Side-chain swaps in a minibinder against a YceI-like protein

The target was a lipid/polyisoprenoid-binding YceI-like domain-containing protein from Flavobacteriaceae. Its site combined a largely hydrophobic loop, a pair of strand segments and a helical stretch.

Target sequence: MQRFITLFFICLYFIGYTQESSIDFVIKNVGVNVDGHFNTFAIQANISKEGRLERITSTIEVKSIETGIDSRDEHILKEDYFDAEKHKSIALKSTKINKLDTGSFEVVANLTIKGKTKTISIPVMLQKIKGYYKITANFEINRKDFGVGGGSFVLGKTVKITVVHYQDL

Starting minibinder, 83 residues: EEEEEEEEEEEEELKKLKEKLIKEGEKRLRKYLEKGEINEKEFEFYLKELYLAIEWQDNPEAAREALKKFMEMVREFIKKKKQ

Backbone model:
Amino acid sequence: MQRFITLFFICLYFIGYTQESSIDFVIKNVGVNVDGHFNTFAIQANISKEGRLERITSTIEVKSIETGIDSRDEHILKEDYFDAEKHKSIALKSTKINKLDTGSFEVVANLTIKGKTKTISIPVMLQKIKGYYKITANFEINRKDFGVGGGSFVLGKTVKITVVHYQDL
Amino acid sequence: EEEEEEEEEEEEELKKLKEKLIKEGEKRLRKYLEKGEINEKEFEFYLKELYLAIEWQDNPEAAREALKKFMEMVREFIKKKKQ
Repeated sequence: MQRFITLFFICLYFIGYTQESSIDFVIKNVGVNVDGHFNTFAIQANISKEGRLERITSTIEVKSIETGIDSRDEHILKEDYFDAEKHKSIALKSTKINKLDTGSFEVVANLTIKGKTKTISIPVMLQKIKGYYKITANFEINRKDFGVGGGSFVLGKTVKITVVHYQDL
Repeated sequence: EEEEEEEEEEEEELKKLKEKLIKEGEKRLRKYLEKGEINEKEFEFYLKELYLAIEWQDNPEAAREALKKFMEMVREFIKKKKQ
């Protein structure tokens, strides 16, 4: 009986260790949320031994987008949106990182979407957890700055982005 | 298996509803065009936006509400043009 209970708890404990990073977004269409994410991406953070976030780079495979409706995903990949045949990836590269508080940083970065690069500032939280770092960011972009979807009567310009990244020590 | 078949039926019904809602929206936009309240360029723009508003909805209630909201936005735009 004791061994059986112990094995059960060990299995639950291991499930909790396998954490996957995510990039999620929300945009409005006639005031209704359209939620999506990217399935294929890479995020790399350089963190000093003192726990300072020194650099972040990221790439996203645009074709890995999923919003829950296949025809919508196909539409978003077309020429007036991502134009994914010509612009296969989204890239972010930090240029300056300012410490704001313990575990809190302002990341100034170049974001490239659809061949257009814009400098943005992202508030980033960094947590050291046993066995890994957890990096979180919540920020907004204007899709029109990158030529994604152009002017629209029904589609909002603001894209709300949530990133959760797990990285080994 | 039974759950997959039910999902396929719901998707087909939603697709049919969207087609119906788009036709209804187009009829209303065409009335504005015929009355001269929007021009041909505006009609073509609104028709594309109507498709976007309806096709991107996940369920029947959202699709019906999207048509209602879309037509309200068009009516408000037309009112502002007259003033």

All structures and outcomes here were predicted by computation, and none was measured.

At the start, target F153 lay among binder F45, Y46 and E49 from helix 2 and F70, M73 and V74 from helix 3. Binder E49 also hydrogen-bonded to the target's S152–V154 loop, W56 lay against the target helix around H75, and D58 formed a salt bridge with target R72. Each trial was made on the best design so far, and swaps always refer to binder residues.

Trial 1. Q57Y/F70M changed a loop glutamine that grazed target N29, V30, V32 and I69, and a helix 3 phenylalanine resting on target F153 and V154. The pair was predicted to diminish binding and was dropped. Y57 hydrogen-bonded to the backbone of target N29 and leaned on V30 and V32, while M70 kept both of the old partners. Despite new contacts elsewhere, the binder lost its D58 salt bridge and the bond from its L52 backbone to target N29, which may have outweighed the gains.

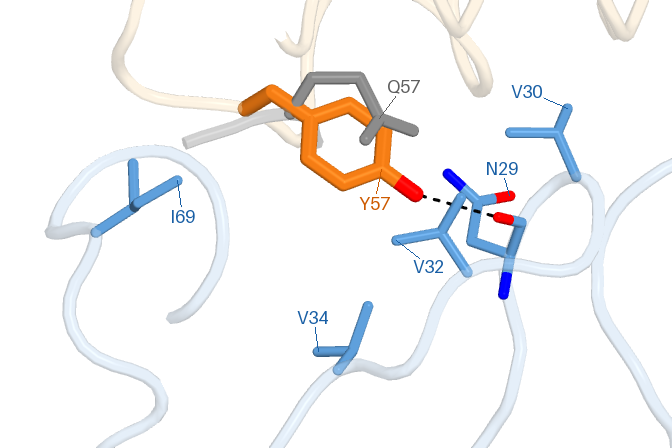
Q57Y near target N29, V30, V32 and I69, with the old side chain in gray, the new one in orange and target residues in blue. Throughout, dashed lines are the polar contacts of just the one model drawn; the text follows the consensus of the predictions, so the two can differ.

Trial 2. E65Y replaced a helix 3 glutamate that had no lasting contact with the target. It was predicted to boost binding and was carried forward. The tyrosine settled against target V32, binder Q57 closed in on the same valine, and the binder's A53 backbone gained a hydrogen bond to target N29. An aromatic ring probably covered this nonpolar patch better than a carboxylate could.

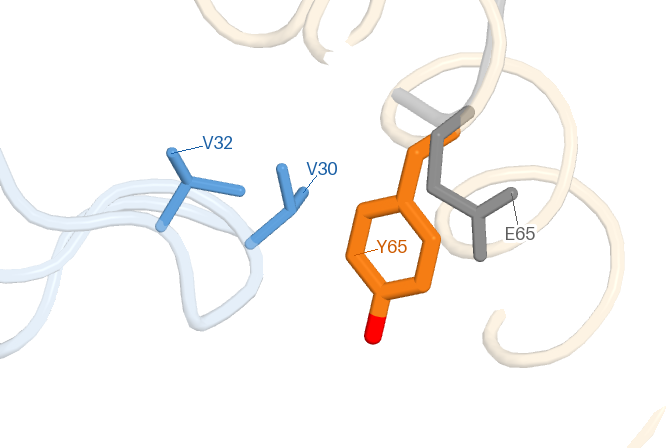
E65Y beside target V30 and V32.

Trial 3. A53G removed a helix 2 methyl group that touched target V154, at a residue whose backbone bonded to target N29. Predicted binding was essentially unchanged, so alanine stayed. Glycine kept the bond but lost the V154 contact. Binder Q57 gained a bond to the target N29 backbone and binder A66 met target V30, perhaps making up the difference.

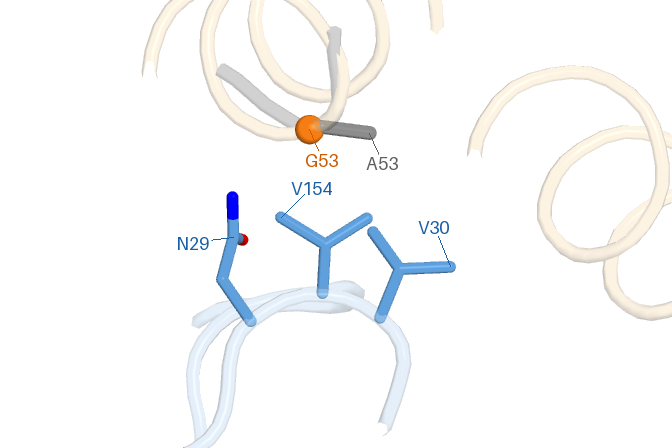
A53G with target N29, V30 and V154.

Trial 4. W56Y altered the helix 2 tryptophan that nestled among target R72, H75, I76, Y81 and L155, with hydrogen bonds to H75 and, through its own backbone, R72. This swap was predicted to diminish binding greatly and was rejected. Tyrosine touched only target I69, S71 and R72 and made neither bond. The binder's A53 backbone bond and D58 salt bridge went too. The smaller ring apparently could not reproduce the indole's fit or the placement of its hydrogen-bond donor.

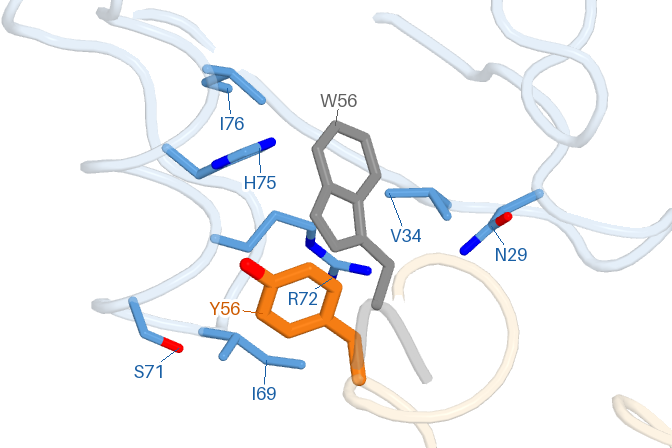
W56Y among target I69, S71, R72, H75 and I76.

Trial 5. E37D shortened an acidic loop residue with no stable target partner. It made no appreciable difference to predicted binding and was not kept. Aspartate found no partner either, as one might expect of a conservative change outside the interface.

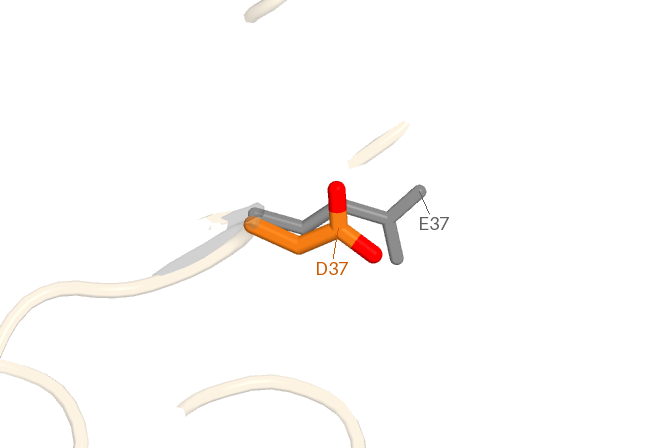
E37D, with no target residue near enough to be drawn.

Trial 6. A53G/A62L took away the methyl touching target V154 and enlarged a helix 3 alanine that only brushed target V32. Modelled binding held level, and neither swap was adopted. G53 retained its backbone bond to target N29, and L62 made fuller contact with target V32. Either a gain and a loss cancelled, or neither mattered much.

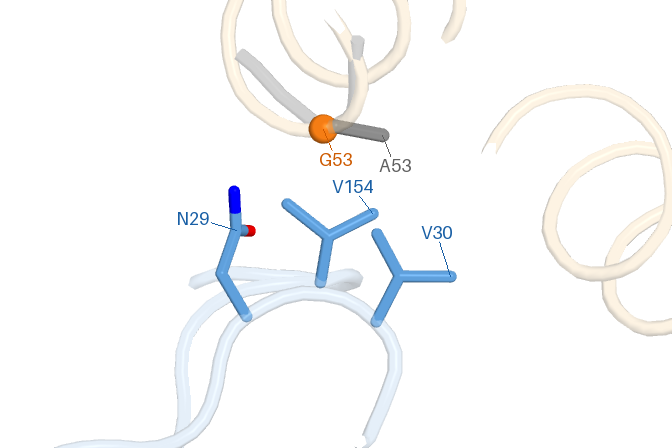
The A53G swap, shown with target N29, V30 and V154.

Trial 7. A53E/F70I put an acid in place of the alanine beside target N29 and V154, and a branched aliphatic chain in place of the ring on target F153 and V154. Together they were predicted to diminish binding sharply, and both were discarded. The binder could no longer be placed reliably, so there were no new contacts to read. A larger, charged group in the alanine's nonpolar niche was a plausible cause, though this pair could not separate the swaps.

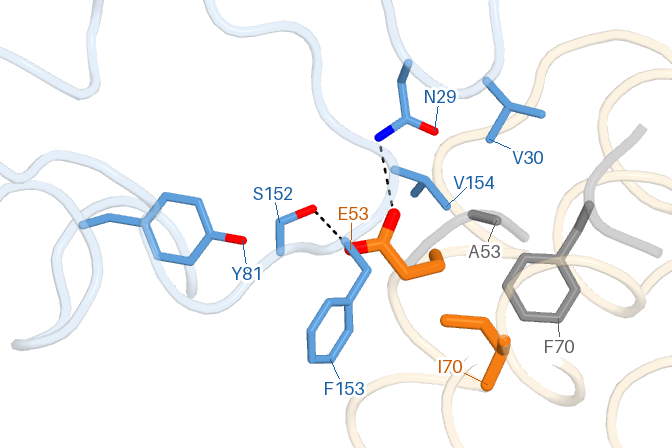
A53E/F70I with target N29, V30, Y81, F153 and V154.

Trial 8. E49D shortened the helix 2 glutamate that lay along the target loop, hydrogen-bonding to S152 and the backbones of F153 and V154. The prediction was diminished binding, so glutamate remained. Aspartate kept the bonds to S152 and F153, but lost the one to V154 and its close packing with F153. Other contacts shifted, and the binder's D58 salt bridge disappeared. With the charge unchanged, reach was the likely issue.

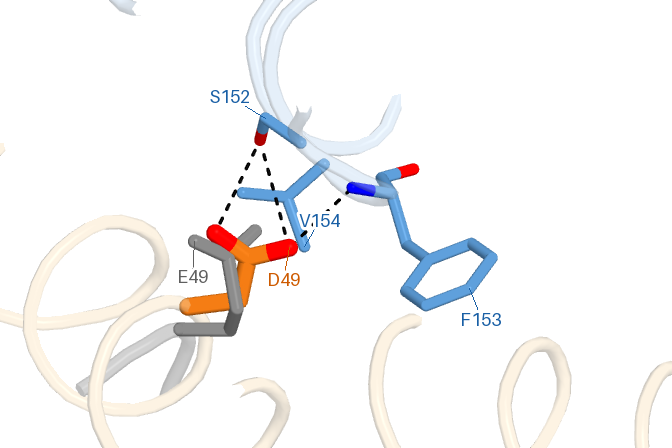
E49D against target S152, F153 and V154.

Trial 9. F45I/A53E changed two helix 2 residues, a phenylalanine touching target F153 and the alanine next to target N29 and V154. Binding was predicted to diminish steeply, and the pair was set aside. No trustworthy bound arrangement emerged. Sharing A53E with trial 7 cast suspicion on the glutamate, while the effect of F45I remained unknown.

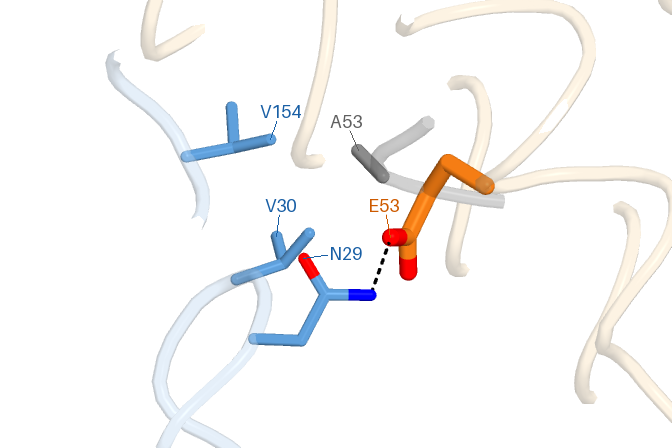
A53E near target N29, V30 and V154.

Trial 10. A53D, made alone, put a shorter acid at the same spot by target N29 and V154. It was predicted to diminish binding severely and was not retained. Again the complex was too uncertain to interpret, but here position 53 alone was responsible. Since glycine had been tolerated, the likely problem was added bulk or buried charge rather than loss of the alanine's contact.

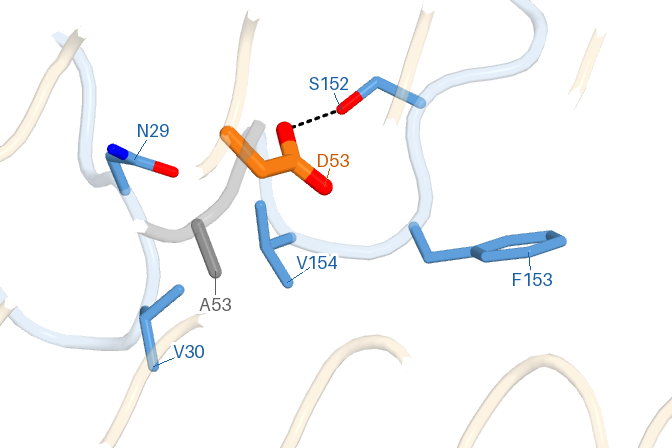
A53D with target N29, V30, S152, F153 and V154.

Trial 11. A53G/R64E removed the methyl against target V154 and reversed the charge of a helix 3 arginine that had no persistent target contact. Computed binding stayed about the same, and the best design so far stood. E64 did not engage the target, and the contact changes repeated those of trial 3. The charge at binder position 64 therefore seemed unimportant.

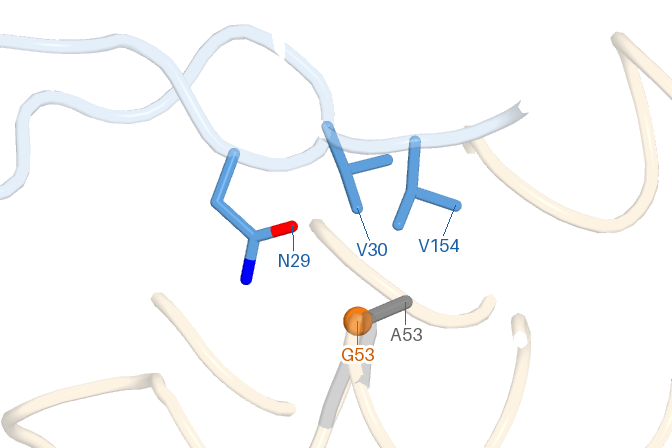
A53G alongside target N29, V30 and V154.

Trial 12. A62L by itself enlarged the helix 3 alanine that skimmed target V32. It was predicted neither to boost nor to diminish binding appreciably, so it was left out. Leucine rested on target V32, and binder F77 reached target F153. These added contacts did not explain the flat result, although binder Y65 may already have covered that valine well enough.

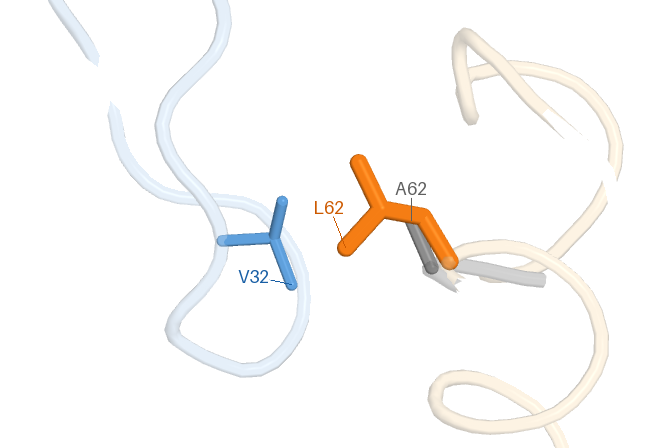
A62L next to target V32.

Trial 13. Y65L/V74D replaced two helix 3 residues, the tyrosine on target V32 and a valine on target F153. The combination was predicted to diminish binding and went no further. Neither new side chain held on to the target, and the binder's A53 backbone bond was lost. Leucine may have been too short, and aspartate was probably a poor neighbor for a phenyl ring, but their shares could not be separated.

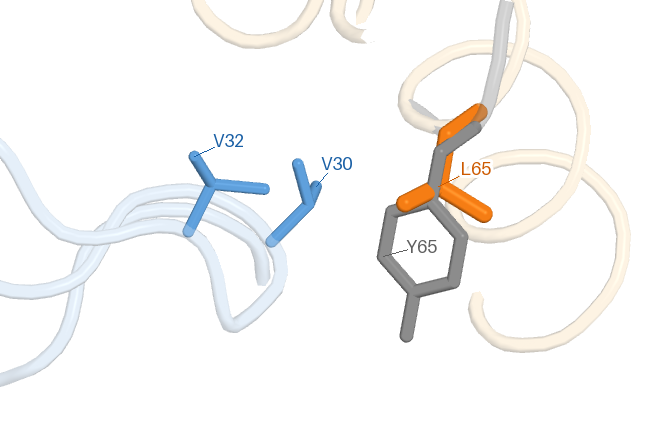
Y65L with target V30 and V32.

Trial 14. Q57Y, now alone, replaced the loop glutamine that had lain against target V32 since trial 2. Predicted binding was greatly diminished, and glutamine stayed. Y57 again bonded to the target N29 backbone and touched V30 and V32. However, binder L52 and A53 both lost their backbone bonds to target N29, and A53 parted from target V154. As in trial 1, the bulky ring seemed to make its own contacts at the expense of helix 2's seating.

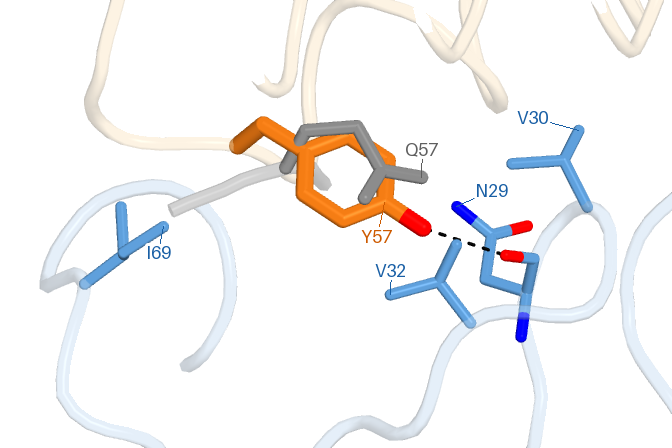
Q57Y among target N29, V30, V32 and I69.

Trial 15. Y65K exchanged the helix 3 ring on target V32 for a flexible, positive side chain. This was predicted to diminish binding, so tyrosine was retained. Lysine made no sustained target contact, and the binder's A53 backbone bond vanished. Glutamate, leucine and lysine had all failed to engage from here, suggesting that the ring's reach and broad surface mattered more than removal of the original negative charge.

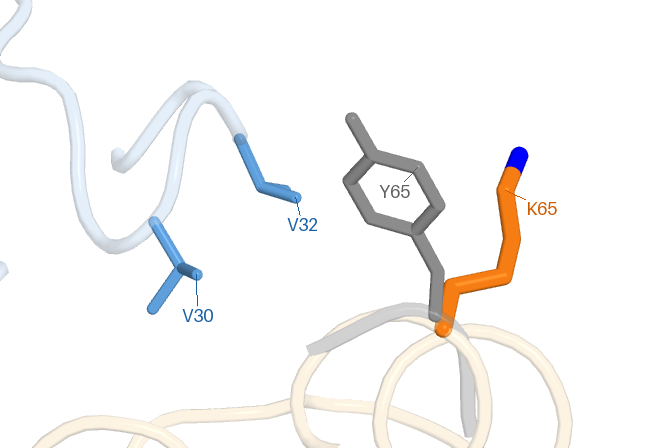
Y65K near target V30 and V32.

Trial 16. K41E/F70V reversed the charge of a helix 2 lysine with no regular target contact and shrank the helix 3 phenylalanine on target F153 and V154. The pair was predicted to boost binding, and both swaps were kept. E41 stayed clear of the target, while V70 touched only F153. Binder W56 gained contact with target N29 and V34, and binder Q57 traded its contact with target V32 for a hydrogen bond to N29. The binder's A53 backbone bond and V74 contact were lost. A smaller residue at 70 may have let the helices resettle, but a longer-range charge effect from K41E could not be excluded.

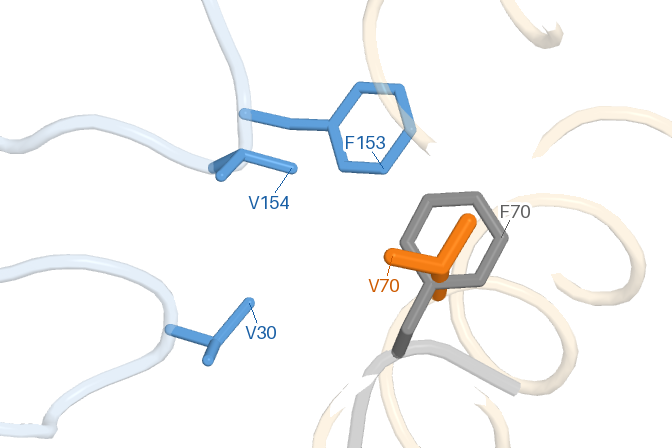
F70V with target V30, F153 and V154.

The best design overall carried K41E/E65Y/F70V. Together these swaps were predicted to boost binding greatly over the start, with a confidently modelled interface.

Final sequence: EEEEEEEEEEEEELKKLKEKLIKEGEKRLRKYLEKGEINEEEFEFYLKELYLAIEWQDNPEAARYALKKVMEMVREFIKKKKQ

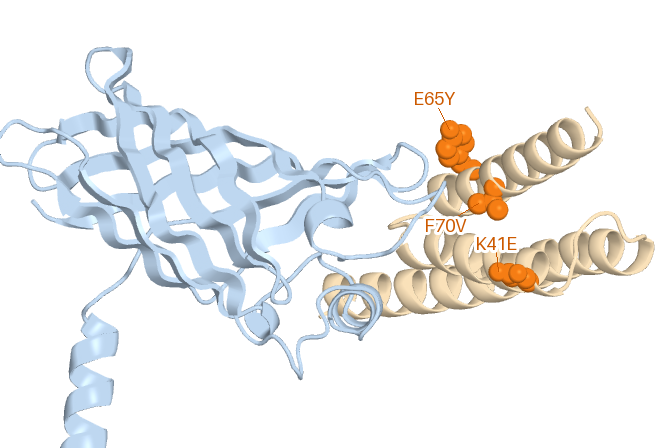
The whole final complex, with the target in pale blue, the binder in pale orange and the K41E/E65Y/F70V side chains as orange spheres.

For this target, the predictions favored a tryptophan at binder position 56 against the target helix, a glutamate at 49 long enough to bond along the target's S152–V154 loop, and a tyrosine at 65 over target V30 and V32. They also favored alanine or glycine at 53 and glutamine over tyrosine at 57. In the final model, binder F45, Y46, V70, M73 and F77 formed a hydrophobic cradle for target F153, so position 70 did not need a ring. Binder K48 and D58 made salt bridges with target D80 and R72, respectively, though neither was varied.

The predictions disfavored an acid at binder position 53, tyrosine at 56 or 57, aspartate at 49 and lysine at 65, as well as Y65L/V74D as a pair. They were indifferent to the swaps tried at 37, 62 and 64, and they did not reliably favor an added contact, particularly when it came at the cost of existing hydrogen bonds.